An antibody Fv, the paired variable domains of a heavy and a light chain, sits against an HxlR family transcriptional regulator from Bacteroidota, or possibly one domain of it. The prefixes H: and L: mark the antibody's heavy and light chains, and residues without a prefix are always called the target's. Numbering simply counts along each chain as shown, so it does not follow the usual antibody schemes.

The target's sequence is: MRKLQSNPFNCSVVKAINYIGGKWKPIILISLYRRENVRFGRFTVLIPDISRKILTQQLKELEDDGLIIRQEYKEKPPRVEYRLSDFGKTLIPVLKALHDWGGQIENSEINKTWN
The starting antibody, heavy chain then light chain, is: VH: EVQLVQSGPELKKPGASVKVSCKASGYTSTNYFVNWVRQAPGQGLEWMGWIFTKTGRTTYADDFKGRFVFSLDTSVSTAYLQISSLKAEDTAVYYCERVDFSSNWGQGTLVTVSS VL: DIQVTQSPSSLSASVGDRVTITCITSTDILTFANWYQQKPGKVPKLLISGTSYLQPGVPSRFSGSGSGTDFTLTISSLQPEDVATYYCLQLLPSSTTFGQGTKVEIK

Every structure and every binding outcome described here is computed rather than measured, and only experiments could confirm them.

How does the starting design sit? In the model, the heavy chain covers a patch that mixes acidic and greasy surface. In its first loop, H:Asn31 hydrogen-bonds to the target's Glu63, and H:Phe33 rests on the target's Gly66 and Phe87. In the second, H:Trp50 lies against the target's Asp86 and Phe87, H:Phe52 covers the target's Asp64, Asp65 and Gly66, and H:Arg57 hydrogen-bonds to the target's Tyr19 and to the backbone of its Asp65. H:Phe101, in the third loop, spreads over a strand region around the target's Arg70 and Arg83. The light chain covers the neighboring helix, where L:Leu30, L:Phe32, L:Leu91 and L:Pro93 meet target residues between Asp86 and Lys96, while L:Tyr53 reaches the target's Glu36.

What happens if the third heavy loop keeps its aromatic ring but gains a hydroxyl, through H:Phe101Tyr? Computed binding goes down sharply, and the running best stays as it is. The original phenylalanine touches seven target residues, from Asn37 through Ile69, Arg70 and Gln71 to Glu81, Tyr82 and Arg83, and its own backbone hydrogen-bonds to Arg83. With tyrosine, the model no longer settles on a reliable placement, so no new contacts can be read. The hydroxyl's extra size and polarity may be unwelcome in such a crowded spot.

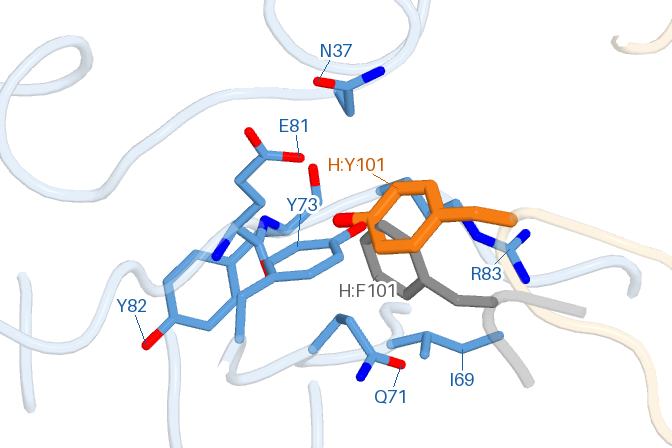
Close-up of H:Phe101Tyr, with the old side chain in gray, the new one in orange and target residues including Asn37, Gln71 and Arg83 in blue. Throughout, dashed lines are the polar contacts of just the one model drawn; the text goes by what most predictions agree on, which may be fewer bonds.

What if the same position takes a flexible, non-aromatic side chain while the first heavy loop gains a hydroxyl, as in H:Phe33Tyr/H:Phe101Met? The pair scores far below the running best and is set aside. H:Phe33 had been resting on the target's Gly66 and Phe87, and H:Phe101 on its broad strand patch; neither set of contacts can be traced in the variant, whose placement is unreliable. Because the edits arrive together, the predicted loss cannot be assigned to either one.

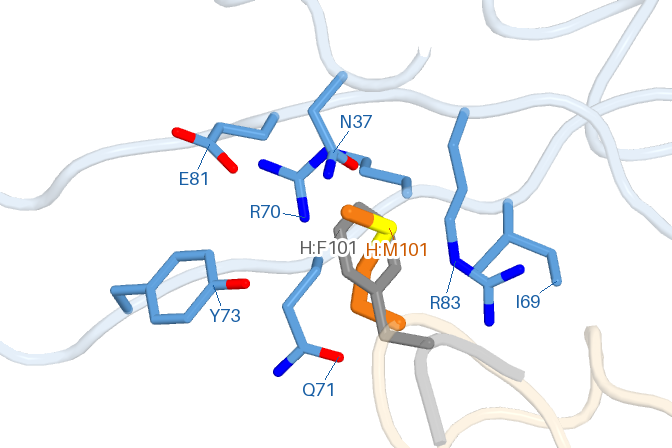
Close-up of H:Phe101Met, with target residues including Ile69, Arg70, Gln71 and Arg83.

Can the third light loop take a larger, aromatic side chain through L:Leu91Phe? The predicted effect is strongly negative, and leucine stays. L:Leu91 lies against the target's Asp86 and Lys89, using its greasy surface beside the longer parts of two charged residues. The model gives no dependable arrangement for phenylalanine there. Since both side chains are nonpolar, the ring's greater bulk is the likelier problem, though that is only an inference.

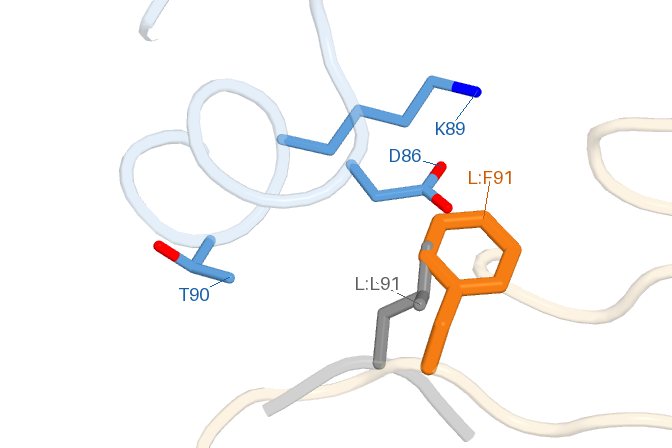
Close-up of L:Leu91Phe, with the target's Asp86, Lys89 and Thr90.

Does a smaller, more polar ring in the first heavy loop work alongside a greasy side chain in the second light loop, as in H:Phe33His/L:Tyr53Leu? This step comes out far behind in the prediction, and neither edit is kept. Before the change, H:Phe33 covers the target's Gly66 and Phe87, while L:Tyr53 touches the target's Glu36. Afterward the complex has no trustworthy pose. Histidine is a more polar partner for Phe87, which may hurt, but the light-chain edit made at the same time leaves the blame undivided.

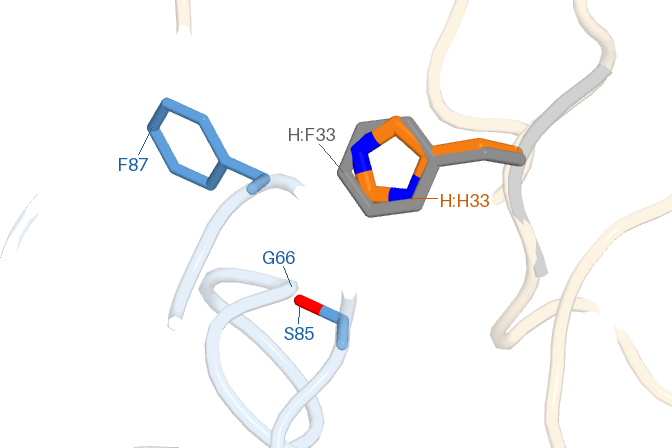
Close-up of H:Phe33His, the variant laid onto the earlier design's pose, with the target's Gly66, Ser85 and Phe87.

And if position 33 stays greasy but gives up its ring, through H:Phe33Met alone? Computed binding again drops by a wide margin, so phenylalanine remains. With no other edit involved, this loss does belong to position 33. The contacts with the target's Gly66 and Phe87 cannot be recovered from the uncertain model. Methionine is nonpolar too, so greasiness alone seems not to be enough; the aromatic ring facing Phe87 probably matters.

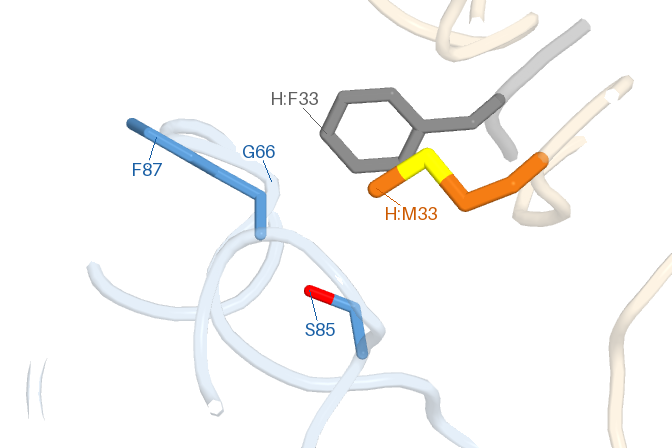
Close-up of H:Phe33Met, with the target's Gly66, Ser85 and Phe87.

What if the third heavy loop gets a small, branched side chain and the second light loop a polar one, as in H:Phe101Val/L:Thr51Asn? The pair scores above the running best, and both edits are carried forward. H:Val101 touches far less than the phenylalanine did, keeping the target's Gln71 and the backbone hydrogen bond to Arg83. L:Asn51, like the threonine before it, has no steady target contact. Elsewhere, L:Asn34 gains a hydrogen bond to the target's Asp86, and L:Leu30 trades Lys96 for Tyr33, while L:Tyr53 loses Glu36. Relief of crowding at position 101 could explain the predicted gain, but this step cannot separate the two edits.

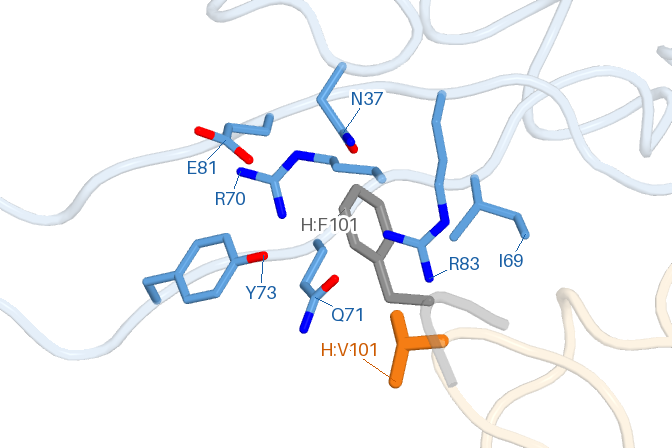
Close-up of H:Phe101Val, with target residues including Ile69, Arg70, Gln71 and Arg83.

Near the end of the third light loop, what does swapping a small polar side chain for a greasy branched one do, in L:Thr96Ile? It comes out ahead in the prediction, and isoleucine joins the running best. The threonine made no steady contact; the isoleucine packs against the target's Thr90. Its larger nonpolar surface plausibly accounts for that new contact. The surroundings shift as well: H:Asn31 now hydrogen-bonds to the target's Asp64, L:Ile29 takes over from L:Leu30 against the target's Pro93, and L:Leu91 regains Lys89, while L:Pro93 lets go of Thr90.

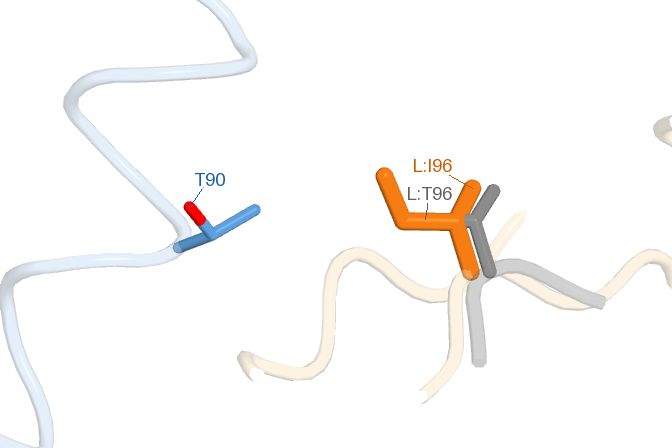
Close-up of L:Thr96Ile, with the target's Thr90.

With those changes in place, does position 101 prefer its original ring back, through H:Val101Phe? The predicted effect is negative, though not drastic, and valine stays. Phenylalanine actually touches more of the target, adding Ile69, Arg70 and Arg83 to Gln71 and keeping the backbone hydrogen bond to Arg83. More contact does not mean better predicted binding here. A cost of fitting the larger ring is one possible reason, although the contacts do not show it. Tested alone, this edit supports valine at 101 and says nothing about L:Asn51.

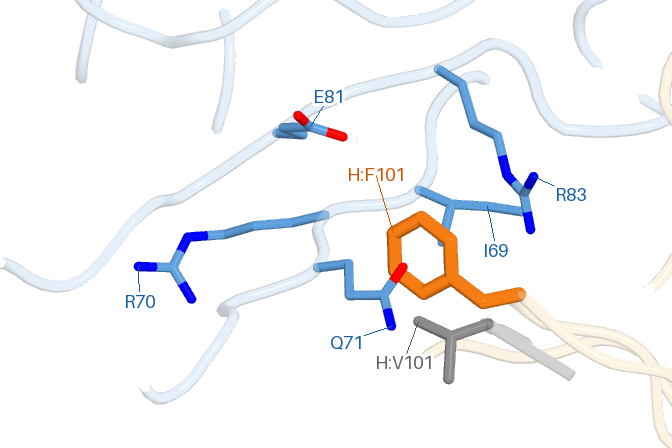
Close-up of H:Val101Phe, with the target's Ile69, Arg70, Gln71, Glu81 and Arg83.

In the second light loop, can the smallest residue of all become a large aromatic one, through L:Gly50Tyr? Computed binding falls steeply, and glycine is retained. L:Gly50 makes only slight contact with the target's Lys89, so little interaction was there to lose. With tyrosine, however, the model finds no arrangement it can stand behind. Adding a bulky side chain where there was none probably disturbs the close approach of the two surfaces.

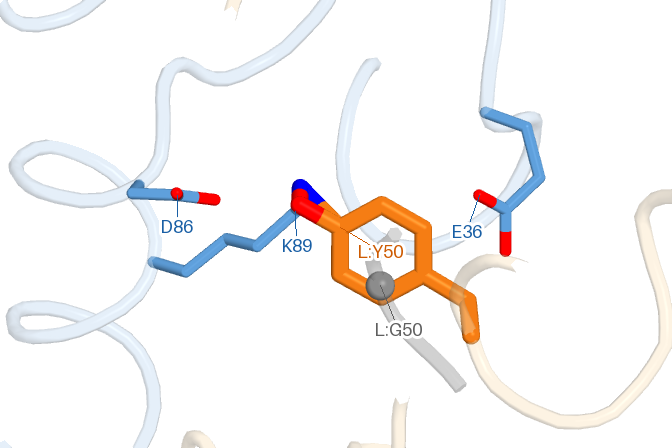
Close-up of L:Gly50Tyr, with the target's Glu36, Asp86 and Lys89.

Would a greasy side chain without a ring serve in the second heavy loop, as in H:Phe52Ile? It scores far below the running best, so the edit is dropped. H:Phe52 covers the target's Asp64, Asp65 and Gly66, and the isoleucine version offers no reliable pose in which to look for replacements. Isoleucine is nonpolar but smaller and not aromatic, so the broad, flat ring seems to be what this spot uses.

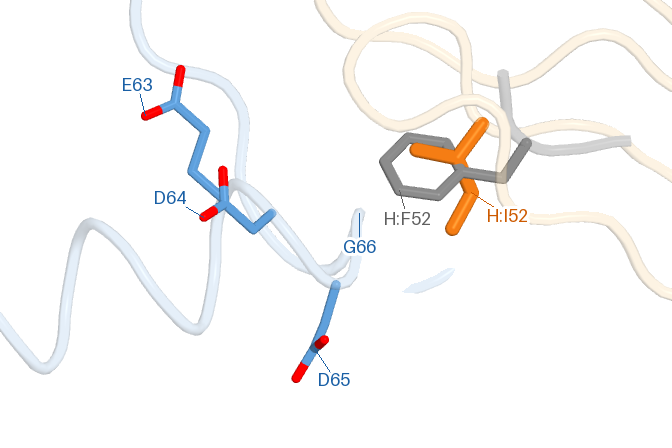
Close-up of H:Phe52Ile, with the target's Glu63, Asp64, Asp65 and Gly66.

The target shows several acidic residues here, so what do a positive charge in the first heavy loop and a tyrosine in the third achieve, in H:Asn31Arg/H:Asp100Tyr? The prediction puts the pair about level with the running best, and neither edit is adopted. The new contacts look generous. H:Arg31 forms salt bridges with the target's Glu63 and Asp64, where asparagine had one hydrogen bond to Asp64, and H:Tyr100 hydrogen-bonds to Glu63 and to the backbone of Arg70 while packing on Ile69. Yet H:Arg31 also sits near the target's Lys60, and that repulsion between like charges may offset some of the benefit. The separate effects remain unknown.

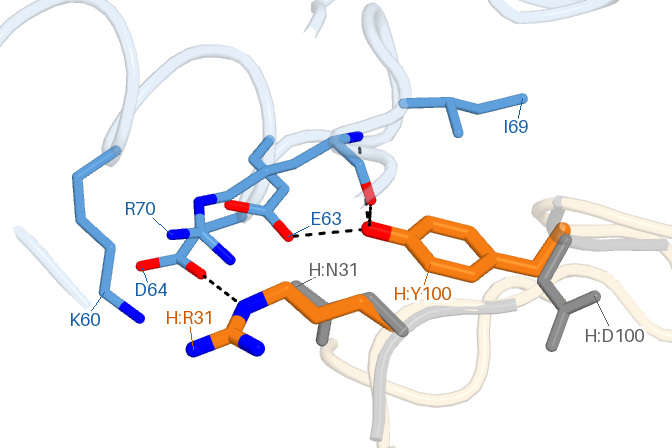
Close-up of H:Asn31Arg/H:Asp100Tyr, with the target's Lys60, Glu63, Asp64, Ile69 and Arg70.

What does a long, positively charged side chain do in the second heavy loop, in place of a short polar one, with H:Thr55Arg? Computed binding goes up, and arginine enters the running best. The threonine only grazed the target's Asp64. The arginine extends to the target's first residues, packing on Met1 and Leu4 and hydrogen-bonding to the backbone of Arg2. It comes close to the like charge of Arg2 as well, but the added reach seems to outweigh that. H:Val101 also picks up a contact with the target's Ile69.

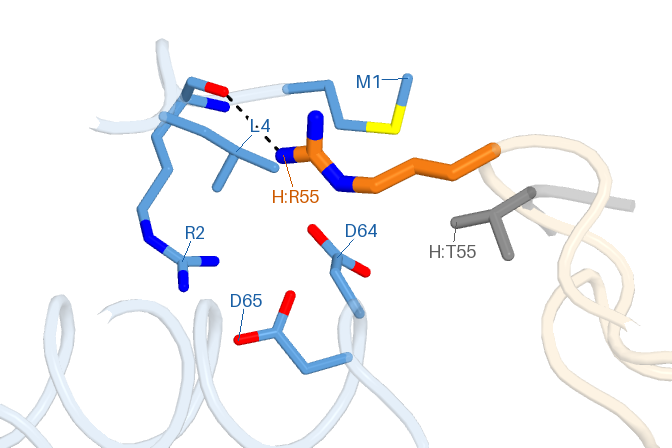
Close-up of H:Thr55Arg, with the target's Met1, Arg2, Leu4, Asp64 and Asp65.

Two residues along, can an aromatic side chain stand in for a charged one, through H:Arg57Tyr? The edit comes out behind in the prediction, and H:Arg57 stays. That arginine hydrogen-bonds to the target's Tyr19 and to the backbone of Asp65, and packs on Tyr19 and Phe87. The tyrosine merely skims Tyr19. Losing a long side chain that bonds and packs at once is the likely reason. The neighboring H:Arg55 also loses its hold on Met1 and on the backbone of Arg2, while on the light chain L:Leu30 replaces L:Ile29 against the target's Pro93 and gains Ile92.

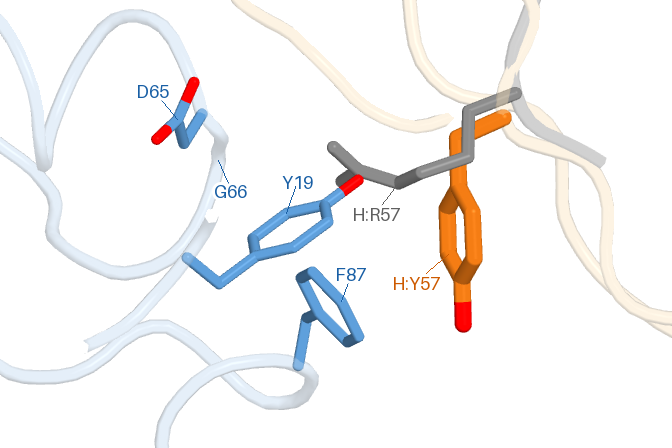
Close-up of H:Arg57Tyr, with the target's Tyr19, Asp65, Gly66 and Phe87.

How do two prolines fare, one in the second heavy loop and one in the third light loop, as H:Phe52Pro/L:Ile96Pro? The predicted effect is severely negative, and both edits are discarded. They replace the ring over the target's Asp64, Asp65 and Gly66 and the isoleucine against Thr90, and no credible placement comes back. Proline offers less surface than either side chain it replaces. The earlier failure of isoleucine at position 52 makes that site a suspect, but this step does not divide the loss.

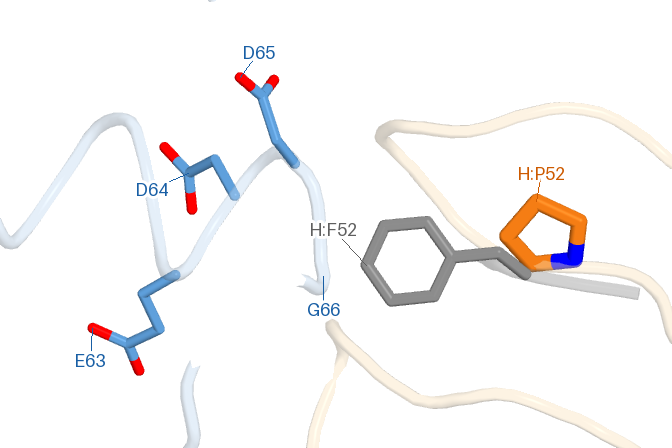
Close-up of H:Phe52Pro, the variant laid onto the earlier design's pose, with the target's Glu63, Asp64, Asp65 and Gly66.

At the start of the second heavy loop, can a flexible greasy side chain take over from the largest aromatic one, in H:Trp50Met? Computed binding drops heavily, and tryptophan remains. H:Trp50 lies against the target's Asp86 and Phe87, and nothing dependable can be said about where methionine would go. Tryptophan's large aromatic surface beside Phe87 is probably hard to replace with a slim, flexible chain.

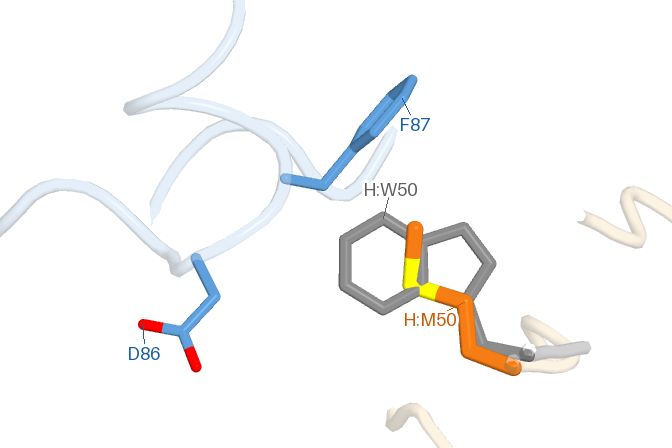
Close-up of H:Trp50Met, with the target's Asp86 and Phe87.

Since position 52 faces two aspartates, does a lysine there help when paired with a histidine in the third light loop, in H:Phe52Lys/L:Ile96His? The combination lands far below the running best, and neither edit goes forward. Opposite charge looks appealing next to the target's Asp64 and Asp65, but lysine gives up the ring that covers them and Gly66. Histidine likewise replaces the nonpolar contact with Thr90 by something more polar. The pose is unreliable, and the share of each edit stays open.

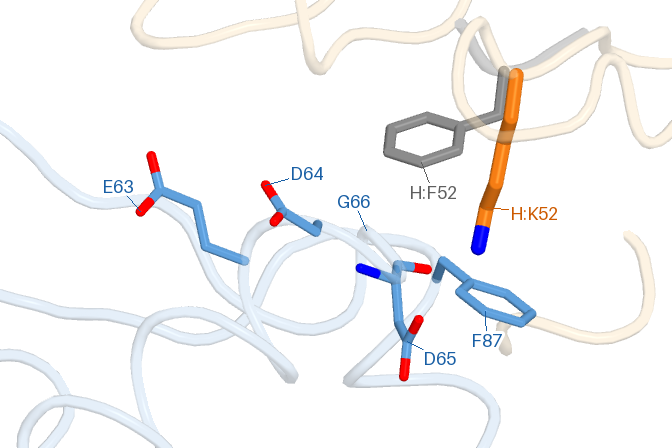
Close-up of H:Phe52Lys, the variant laid onto the earlier design's pose, with target residues including Asp64, Asp65, Gly66 and Phe87.

What changes when one greasy side chain in the third light loop is swapped for another of similar size, as in L:Leu92Ile? Almost nothing: the prediction places it level with the running best, and leucine is kept. L:Leu92 only grazes the target's Thr90, and the isoleucine has no steady contact at all. A mild swap at the edge of the interface leaves little to gain or lose.

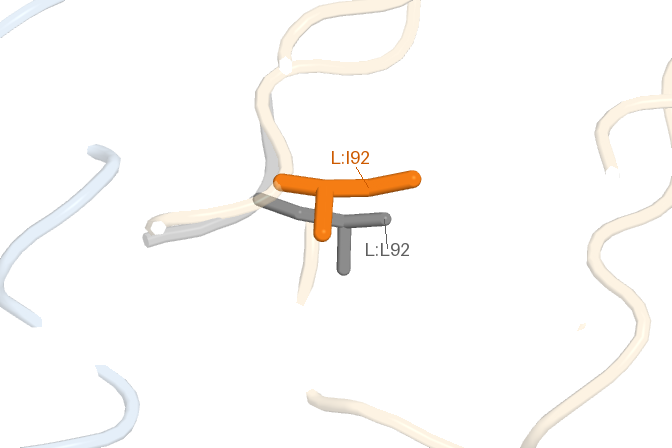
Close-up of L:Leu92Ile, where no target residue is close enough to be drawn.

Back at position 55, does an aromatic ring do as well as the arginine, in H:Arg55Phe? It scores below the running best, so arginine holds its place. The phenylalanine still packs on the target's Met1 but loses Leu4 and the hydrogen bond to the backbone of Arg2. Nearby, H:Lys54 loses a salt bridge with the target's Asp64, and H:Arg57 loses its packing on Phe87. A ring can supply greasy contact, but not the arginine's charge or its hydrogen bond, which probably explains the predicted loss.

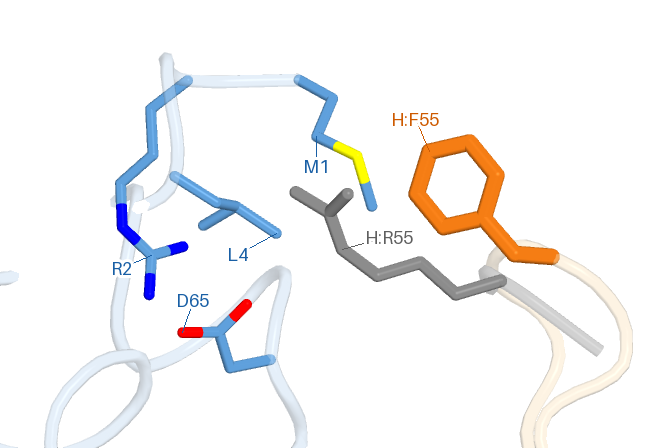
Close-up of H:Arg55Phe, with the target's Met1, Arg2, Leu4 and Asp65.

Which design stands at the end? The overall best carries H:Thr55Arg, H:Phe101Val, L:Thr51Asn and L:Thr96Ile, and it is predicted to bind far better than the starting antibody, in a pose the model holds with confidence.

Its sequence, heavy chain then light chain, is: VH: EVQLVQSGPELKKPGASVKVSCKASGYTSTNYFVNWVRQAPGQGLEWMGWIFTKRGRTTYADDFKGRFVFSLDTSVSTAYLQISSLKAEDTAVYYCERVDVSSNWGQGTLVTVSS VL: DIQVTQSPSSLSASVGDRVTITCITSTDILTFANWYQQKPGKVPKLLISGNSYLQPGVPSRFSGSGSGTDFTLTISSLQPEDVATYYCLQLLPSSITFGQGTKVEIK

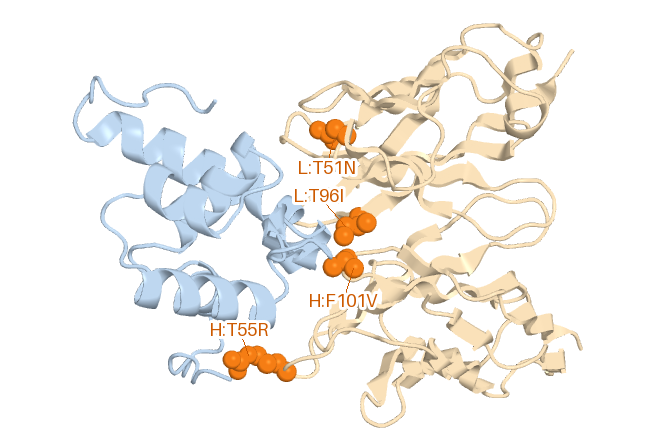
The whole final complex, with the target in pale blue, the binder in pale orange and the side chains that differ from the start as orange spheres.

So what does this target want from a binder? The predictions favor an aromatic core on the heavy chain. H:Phe33 and H:Trp50 meet the target's Phe87, and H:Phe52 covers Asp64, Asp65 and Gly66. Methionine fails alone at 33 and at 50, as does isoleucine at 52; the other substitutions at 33 and 52 fail too, but only in company with a second edit.

Around that core, long arginines do well. H:Arg57 ties together Tyr19 and the backbone of Asp65, and H:Arg55 reaches Met1, Leu4 and the backbone of Arg2. Tyrosine at 57 and phenylalanine at 55 each come out behind. Acidic neighbors do not make every positive charge useful, however: the pair that includes H:Asn31Arg brings no predicted gain.

At position 101, small and greasy looks best. Valine is favored over phenylalanine in a direct comparison, even with fewer contacts, and tyrosine fares badly in the starting design. On the light chain, the predictions favor isoleucine over threonine at 96, against Thr90, and leucine over phenylalanine at 91, beside Asp86 and Lys89. Glycine at 50 is best left without a bulky side chain. L:Asn51 travels with the best design, but its own value is untested.

The general habit worth keeping is to ask what a side chain already does before replacing it, and not to mistake a longer list of contacts for stronger predicted binding.